# Mutating a nanobody against a bacterial FeMo cofactor biosynthesis domain

The target is a bacterial dinitrogenase iron-molybdenum cofactor biosynthesis domain-containing protein: MSERRVRIVARDLFFRAKLEAIARAAGWTVSPSGPAAIAVVELAGKSSLELVAELAGSGVAVLAFGPHVEGELLRAARLRGAEVVPNSKVEARLKELLSEEQGTGRKL

The starting nanobody, numbered sequentially along its chain: QVQLVESGGGLVQPRGSLRLSCAASGFTGIIIRVSWYRQAPGKEREMVSTIFIRDGETNYSDSVKGRFTISRDNAKNTVYLHMNSLKPEDTAVYYCNAASARENPWGQGTQVTVSS

Predicted structure:
């Protein structure tokens, strides 16, 4: 049942290309839809918040990102169960998440 | 083998308190976050509270903010939901869910009933 699949949902083609490259370099399969253990979601508006709620509510680990000046949008995603970072941190945070899965027997 | 076990539900009077526990075992991936959800009859399941394990950040739905507290005990691999000032509308089955890069199981649920 464990799969090394990450779903990347980003409108900005530059972010999407970078995030996909990070995932593939870490040995993960990139999937635009369907089941995944981790989802990375660019926050843009109501539809992105609805997707976050759906994914988190189905048990997916959601990493959402957006402009740091969009405080209300970032907070709204957090309230829907996502881990939230500003645009400038999403690449580093994804690297950490994918690395943590491989690395250690960390406890809660 | 991966398991979440909820406990601590029960019948309580309005304005009462309960503490729910979610004990995790058997995970092969590092747990990223633990969430409590609840579902009342005839309603959709809703998020109640989430704790992110790396930095301890917590979030609460507006309906429980100020009344519920989520916390963790790393040594026991357990997350708690301390519920205060309970209201009849808090009546629901409470589920915990944990997500890692490899597993994202749900517990079987624990019933909380707030009588009038």
């Amino acid at each position: 049942m464990s799969e090394r699949r990450v779903r990347i949902v980003a409108r900005d083609l530059f972010f999407r290309a970078k995030l996909e490259a990070i995932a593939r370099a870490a040995g993960w399969t990139v999937s635009p839809s369907g089941p995944a253990a981790i989802a990375v979601v660019e926050l843009a508006g109501k539809s992105s918040l609805e997707l976050v709620a759906e994914l988190a509510g189905s048990g997916v680990a959601v990493l959402a990102f957006g402009p740091h000046v969009e405080g209300e949008l970032l907070r709204a995603a957090r309230l829907r169960g996502a881990e939230v970072v500003p645009n400038s941190k999403v690449e580093a945070r994804l690297k950490e998440l994918l690395s943590e899965e491989q690395g250690t027997g960390r406890k809660l | 083998q991966v398991q979440l076990v909820e406990s601590g539900g029960g019948l309580v009077q309005p304005r009462g308190s309960l503490r729910l526990s979610c004990a995790a075992s058997g995970f092969t991936g590092i747990i990223i976050r633990v969430s409590w959800y609840r579902q009342a009859p005839g309603k959709e399941r809703e998020m109640v509270s989430t704790i992110f394990i790396r930095d301890g950040e917590t979030n609460y739905s507006d309906s429980v903010k100020g009344r519920f507290t989520i916390s963790r005990d790393n040594a026991k691999n357990t997350v708690y939901l301390h519920m205060n000032s309970l209201k009849p509308e808090d009546t629901a089955v409470y589920y915990c869910n944990a997500a890692s890069a490899r597993e994202n199981p749900w517990g079987q649920g624990t019933q909380v009933t707030v009588s009038s």

Nothing here was assayed; every structure and every effect on binding is a model's prediction.

## 1. F52P and N104W

With F52P and N104W, the complex is predicted to form far less readily. In the starting design, F52 in CDR2 rests against target A82 and E83, while N104 in CDR3 hydrogen-bonds to the backbone of target G59. The variant has no reliable placement. Proline removes a broad aromatic face and tryptophan adds considerable bulk, so either could be responsible.

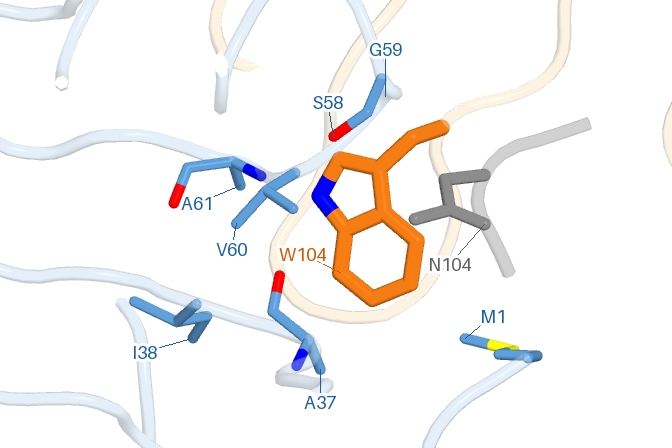
N104W near target A37, G59 and V60, with the old side chain gray, the new one orange and the target's residues blue. In every panel, a dashed line is a polar contact in that particular model; the description keeps to bonds found in a majority of the models.

## 2. I31S and I32V

The CDR1 mutations I31S and I32V produce much weaker predicted binding. Binder I31 touches target L108, and I32 meets target L97. Both replacements are smaller, and serine is polar. The model cannot settle on a complex, plausibly because too little hydrophobic surface remains to cover those leucines.

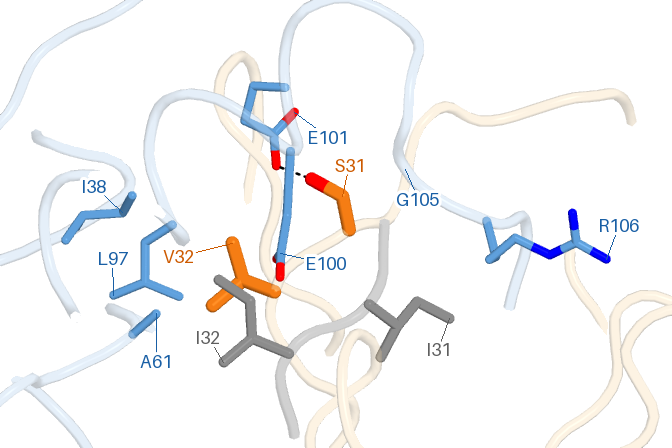
I31S and I32V near target I38, A61, L97 and R106.

## 3. N59Q and R102Y

The binder with N59Q and R102Y should bind more avidly than the starting design. In CDR3, R102 sat near the target's R4, positive beside positive. Tyrosine removes that repulsion, lies against target R4, W28 and E100, and hydrogen-bonds to the backbone of L98, S99 and E100. In CDR2, Q59 keeps the contact with target R78 and adds L79.

The binder also shifts, moving its I30 onto target E96 and L97 and giving up some backbone hydrogen bonds. Relief of the repulsion is an appealing explanation, though not separately tested. This variant becomes the current lead.

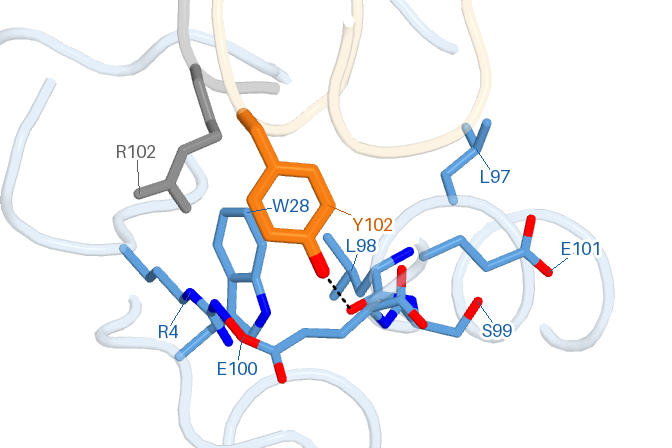
R102Y beside target R4, W28 and L98 through E100.

## 4. A101P and Y102L

A101P with Y102L is predicted to destabilize the complex severely. In the current lead's CDR3, A101 nestles against target W28 and I38, beside the newly added tyrosine. Proline restricts the loop's backbone, and leucine lacks tyrosine's ring and hydroxyl. Either may explain why no dependable binding mode emerges.

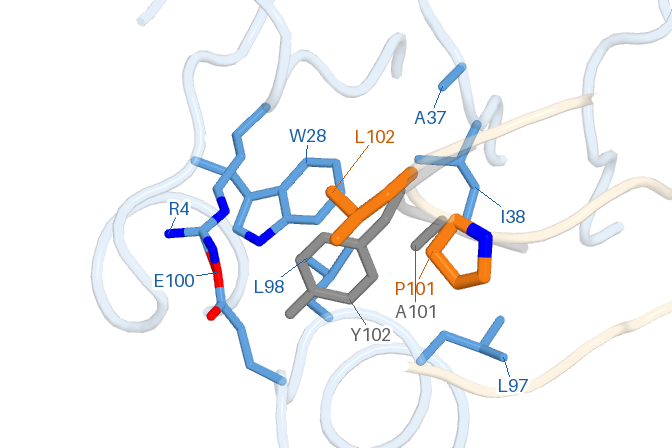
A101P and Y102L near target R4, W28 and I38.

## 5. R33L and N97Y

If R33L and N97Y go ahead, the current lead is expected to remain by far the better binder. Its R33, in CDR1, hydrogen-bonds to the backbone of target G59, which N97 in CDR3 only grazes. Leucine's side chain cannot make that bond, and tyrosine might crowd the spot. The variant's position is left unresolved.

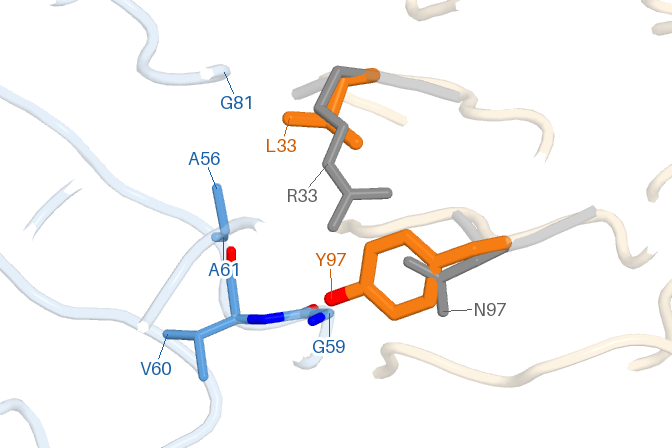
R33L and N97Y laid onto the earlier design's pose, near target A56, G59 and V60.

## 6. V34T and N104S

With V34T and N104S, the modelled complex forms much less readily. V34 in CDR1 has only a glancing contact with target L108, while the binder's N104 now hydrogen-bonds to the backbone of target A37 and G59. Serine shortens that reach, and threonine adds polarity where nanobodies usually bury a side chain. No convincing complex appears, and the cause is unclear.

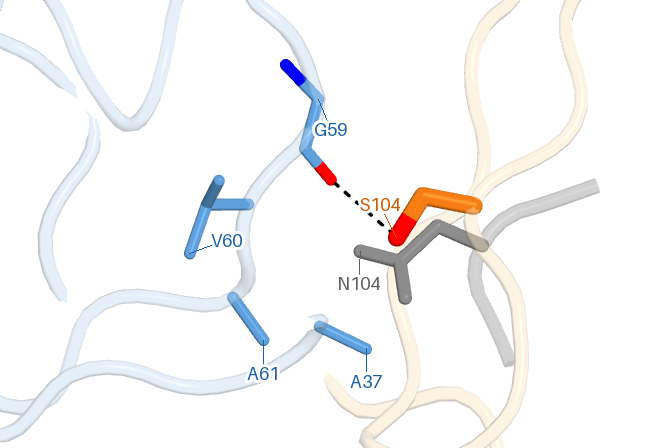
N104S beside target A37, G59, V60 and A61.

## 7. G29E and F52E

G29E and F52E give far weaker predicted binding. G29 in CDR1 just brushes target R106, whereas the binder's F52 covers target G81, A82 and E83. Glutamate at 52 would replace a flat hydrophobic contact with a negative charge next to E83. That, or the loss of glycine's flexibility, could be why the model fails to place the variant reliably.

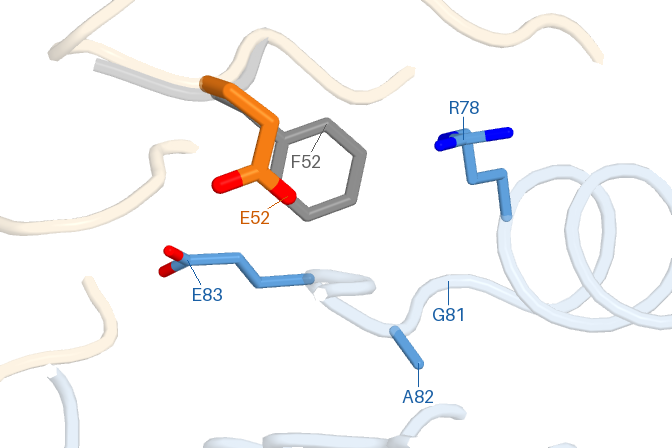
F52E laid onto the earlier design's pose, near target R78, G81, A82 and E83.

## 8. E57K and Y102H

A binder carrying E57K and Y102H should bind far less avidly than the current lead. In CDR2, E57 lay against target R78; lysine instead forms a salt bridge with target E83. The binder shifts, and H102 touches target E3 in place of tyrosine's contacts with R4, W28 and the L98–E100 backbone. Binder I30 also leaves target E96 and L97. The new salt bridge apparently cannot make up for the losses.

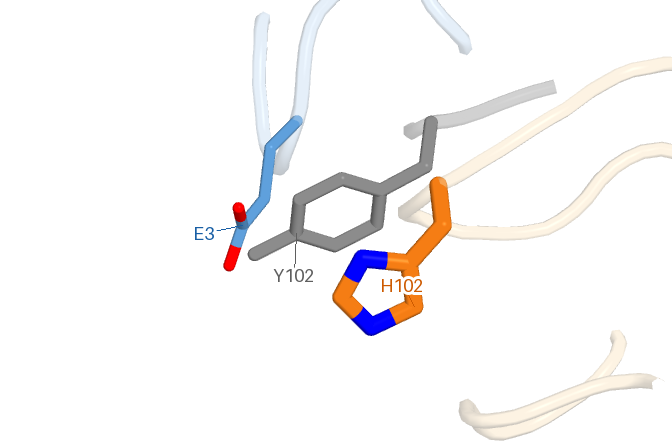
Y102H near target E3, with the old binder laid onto the new pose.

## 9. F27L and A101L

The predicted outcome of F27L with A101L is a much less stable complex, with no trustworthy pose. F27 in CDR1 only skims target Q102 and R106, though its ring may support the binder's own loop. Binder A101 already reaches target W28 and I38 with just a methyl group, so leucine may not fit.

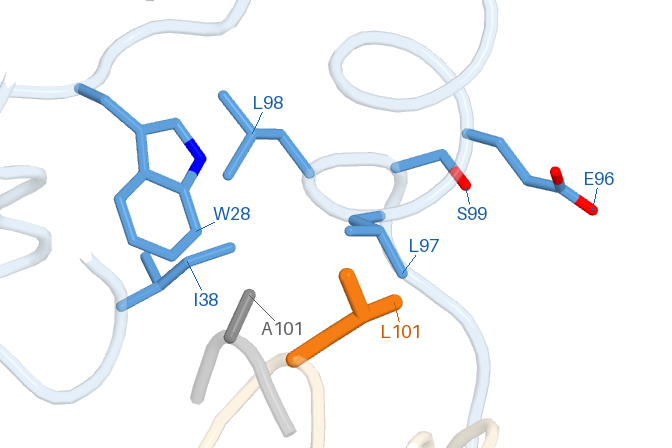
A101L laid onto the earlier design's pose, near target W28, I38 and L97.

## 10. A99E and N104L

With A99E and N104L, the variant is expected to fall far behind the current lead, and its docking is uncertain. A99 in CDR3 sits against target A61, a small nonpolar contact that seems ill suited to a long, charged glutamate. Leucine also removes the side chain with which binder N104 can hydrogen-bond to target A37 and G59.

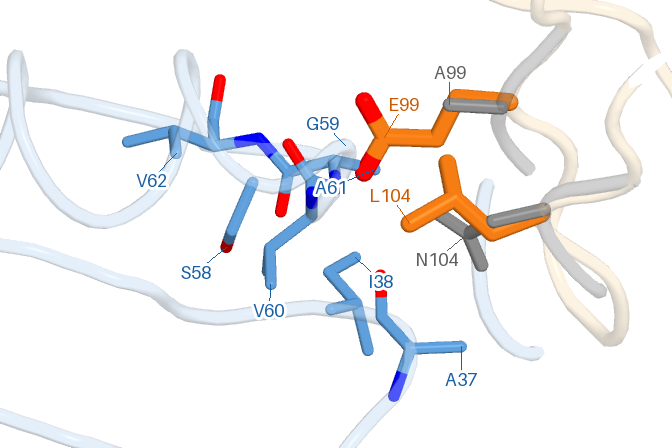
A99E and N104L laid onto the earlier design's pose, near target A37, G59 and A61.

## 11. G26T and I32R

If the binder takes G26T and I32R, its complex is predicted to form far less readily. G26 in CDR1 has no lasting target contact, but I32 lies against target E83 and L97. Although arginine could in principle pair with E83, it would also bring charge against the leucine. The model finds no firm arrangement.

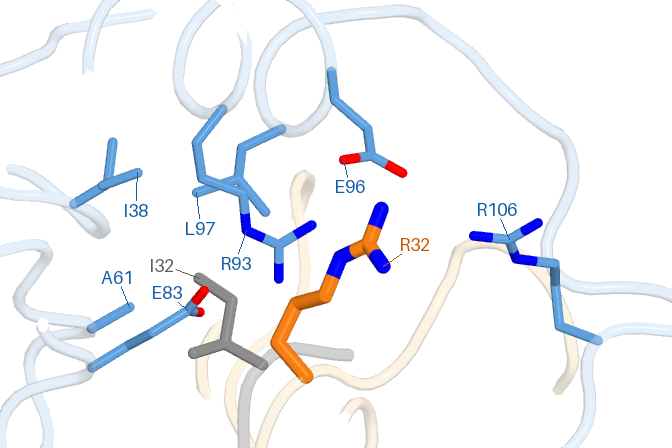
I32R laid onto the earlier design's pose, near target I38, E83 and L97.

## 12. G29W and F52R

G29W and F52R yield much weaker computed binding and no credible pose. Tryptophan is a huge replacement for the binder glycine near target R106, and arginine removes the ring covering target G81 through E83. Neither charge has worked at binder position 52, which suggests the ring matters, although both came alongside a mutation at G29.

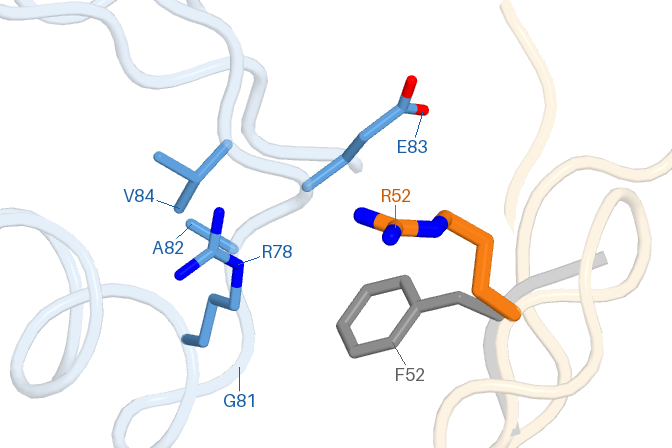
F52R laid onto the earlier design's pose, near target R78, G81, A82 and E83.

## 13. I32L and N104G

The binder with I32L and N104G should bind much less avidly than the current lead. Leucine keeps the hydrophobic character facing target L97 but branches differently, while glycine strips away the side chain facing target A37 and G59 and loosens CDR3. With the variant's placement uncertain, altered shape and added flexibility are both candidates.

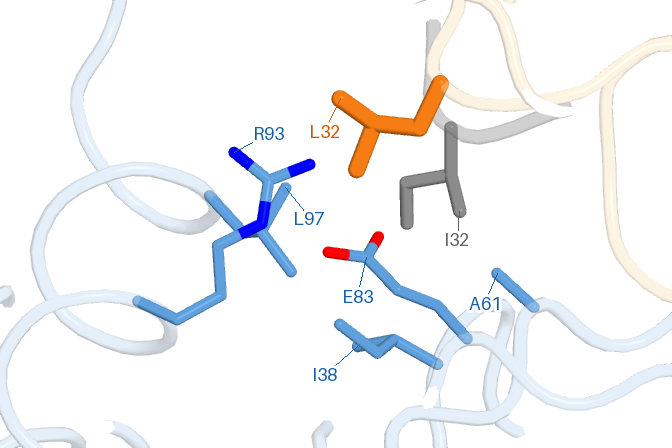
I32L laid onto the earlier design's pose, near target I38, A61, E83 and L97.

## 14. F27Y and Q59N

F27Y with Q59N is predicted to stabilize the complex. Back to its original asparagine, binder position 59 still touches target R78 and L79 and now hydrogen-bonds to the R78 backbone. Y27 remains peripheral, grazing target G105 and R106. Elsewhere, binder R33 gains hydrogen bonds to the backbone of target A56 and V60, and framework R45 to that of target G57.

The variant becomes the current lead. Since glutamine proves dispensable, R102Y looks the likelier source of the earlier gain.

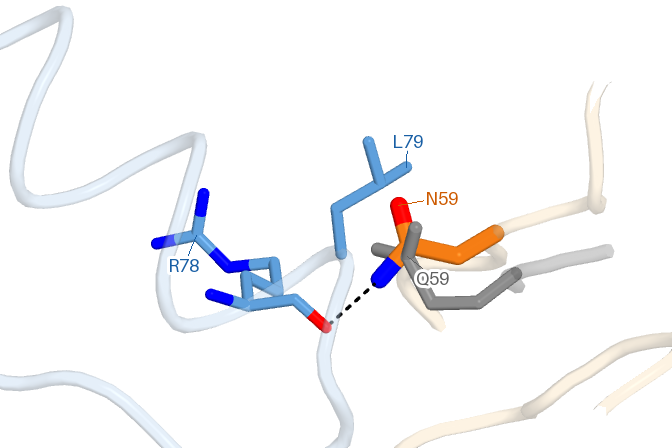
Q59N beside target R78 and L79.

## 15. Y102W and N104Q

If Y102W and N104Q go ahead, the current lead is predicted to stay far superior. W102 keeps tyrosine's contacts with target R4, W28 and the S99 backbone, and adds E100. The longer Q104 retains the hydrogen bond to target A37 but loses the one to G59.

Despite new hydrogen bonds to target E101 and V84, binder R33 loses its bond to target V60, and framework Y37 lets go of target A56 and G57. The larger side chains may be unseating that part of the interface.

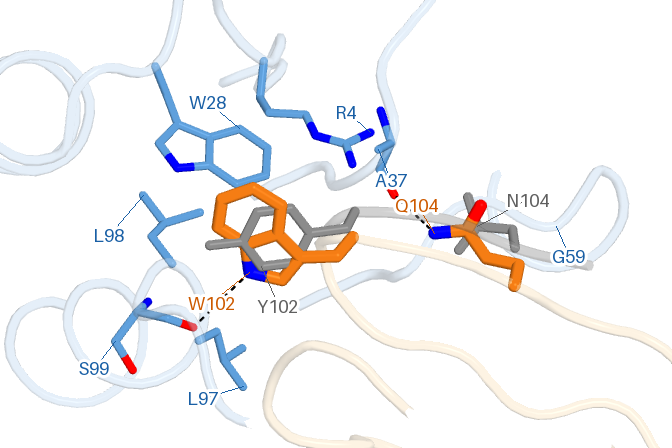
Y102W and N104Q near target R4, W28, A37, G59 and S99.

## 16. G26L and N104D

With G26L and N104D, the modelled complex forms far less readily and has no well-defined pose. Binder G26 makes no steady contact, while N104 hydrogen-bonds to the backbone of target A37 and G59. Aspartate has a similar shape but cannot donate hydrogen bonds, and its charge may sit badly near backbone carbonyls.

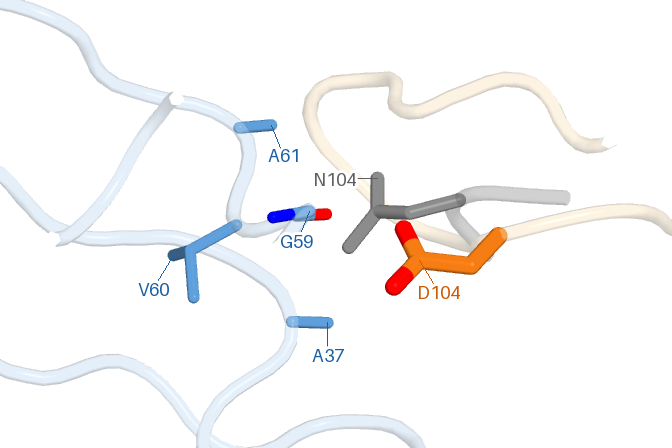
N104D beside target A37, G59, V60 and A61.

## 17. Y27W and I30F

Y27W and I30F produce much weaker predicted binding. Both enlarge CDR1 side chains: Y27 at the fringe near target G105 and R106, and I30 directly against target E96 and L97. The model cannot dock the variant with any certainty, perhaps because the larger rings crowd that helix or reshape the binder's loop.

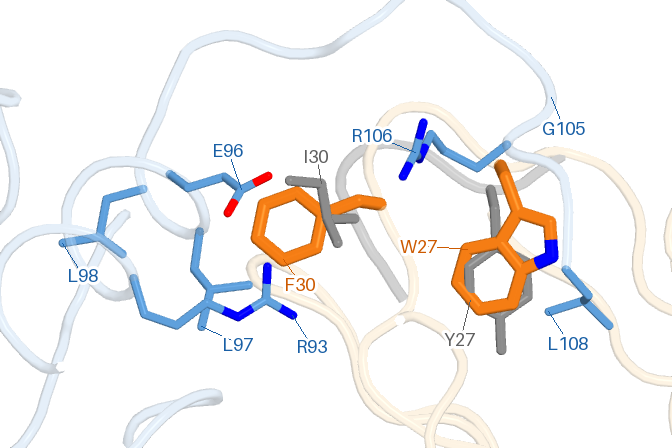
Y27W and I30F laid onto the earlier design's pose, near target E96, L97 and R106.

## 18. G26L and N104I

The binder with G26L and N104I should bind more avidly than the current lead, and it takes over that role. Neither new residue holds a steady target contact, so asparagine's bonds to target A37 and G59 disappear. Binder R45 also releases target G57. Meanwhile, binder R33 gains a hydrogen bond to the target's G59 backbone, framework M47 meets target A56, and binder E57 forms a salt bridge with target R78.

Variant 16 also carried G26L, so isoleucine is clearly preferred to aspartate at 104. Its β-branched side chain may steady CDR3, but the contacts do not establish why the pair wins.

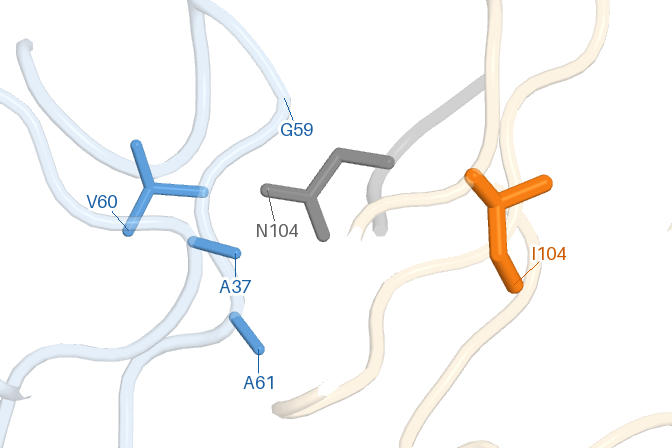
N104I near target A37, G59, V60 and A61.

## 19. S100T and A101L

S100T with A101L is predicted to destabilize the complex greatly, leaving no reliable pose. In CDR3, S100 lightly touches target A37 and A61, and A101 fits against target W28 and I38. Both mutations add bulk. This repeat failure of A101L with a different partner hints at limited room.

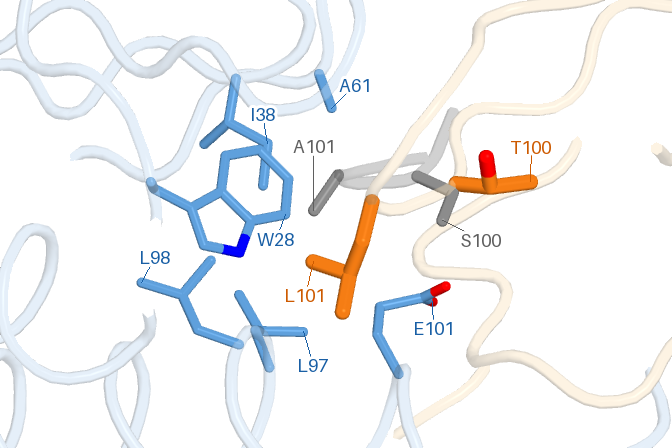
S100T and A101L laid onto the earlier design's pose, near target W28, I38 and A61.

## What this target wants

The best design is variant 18, which differs from the start by G26L, F27Y, R102Y and N104I. The model is confident in its interface and predicts far better binding than for the starting nanobody.

Its sequence: QVQLVESGGGLVQPRGSLRLSCAASLYTGIIIRVSWYRQAPGKEREMVSTIFIRDGETNYSDSVKGRFTISRDNAKNTVYLHMNSLKPEDTAVYYCNAASAYEIPWGQGTQVTVSS

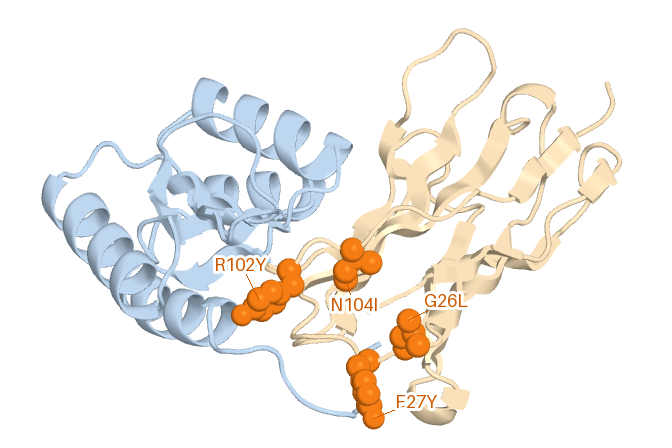
The final complex, with the target pale blue, the binder pale orange and the side chains that differ from the start as orange spheres.

Because mutations came in pairs, single-position preferences are inferences. The predictions favor isoleucines at binder positions 30 to 32, covering target L97, A61 and L108, and an aromatic F52 over target G81 through E83. In CDR3, they favor small alanines at 99 and 101, against target A61, I38 and W28, followed by tyrosine at 102 against target R4 and W28.

The favored polar contacts largely reach the target's backbone: binder R33 to G59 and V60, Y37 to A56, N59 to R78, and framework N77 to L108. Binder E57 and R54 add salt bridges to target R78 and E83. At binder position 104, isoleucine accompanies the best result without steadily touching the target, so asparagine's hydrogen bonds there are not essential.

The predictions argue against charge at binder positions 32, 52, 99 and 104, extra bulk at 101, and a positive residue facing target R4. Even conservative swaps among the CDR1 isoleucines or at Y102 appear only in variants that fare much worse, so this surface seems to want a closely matched shape as well as the right chemistry.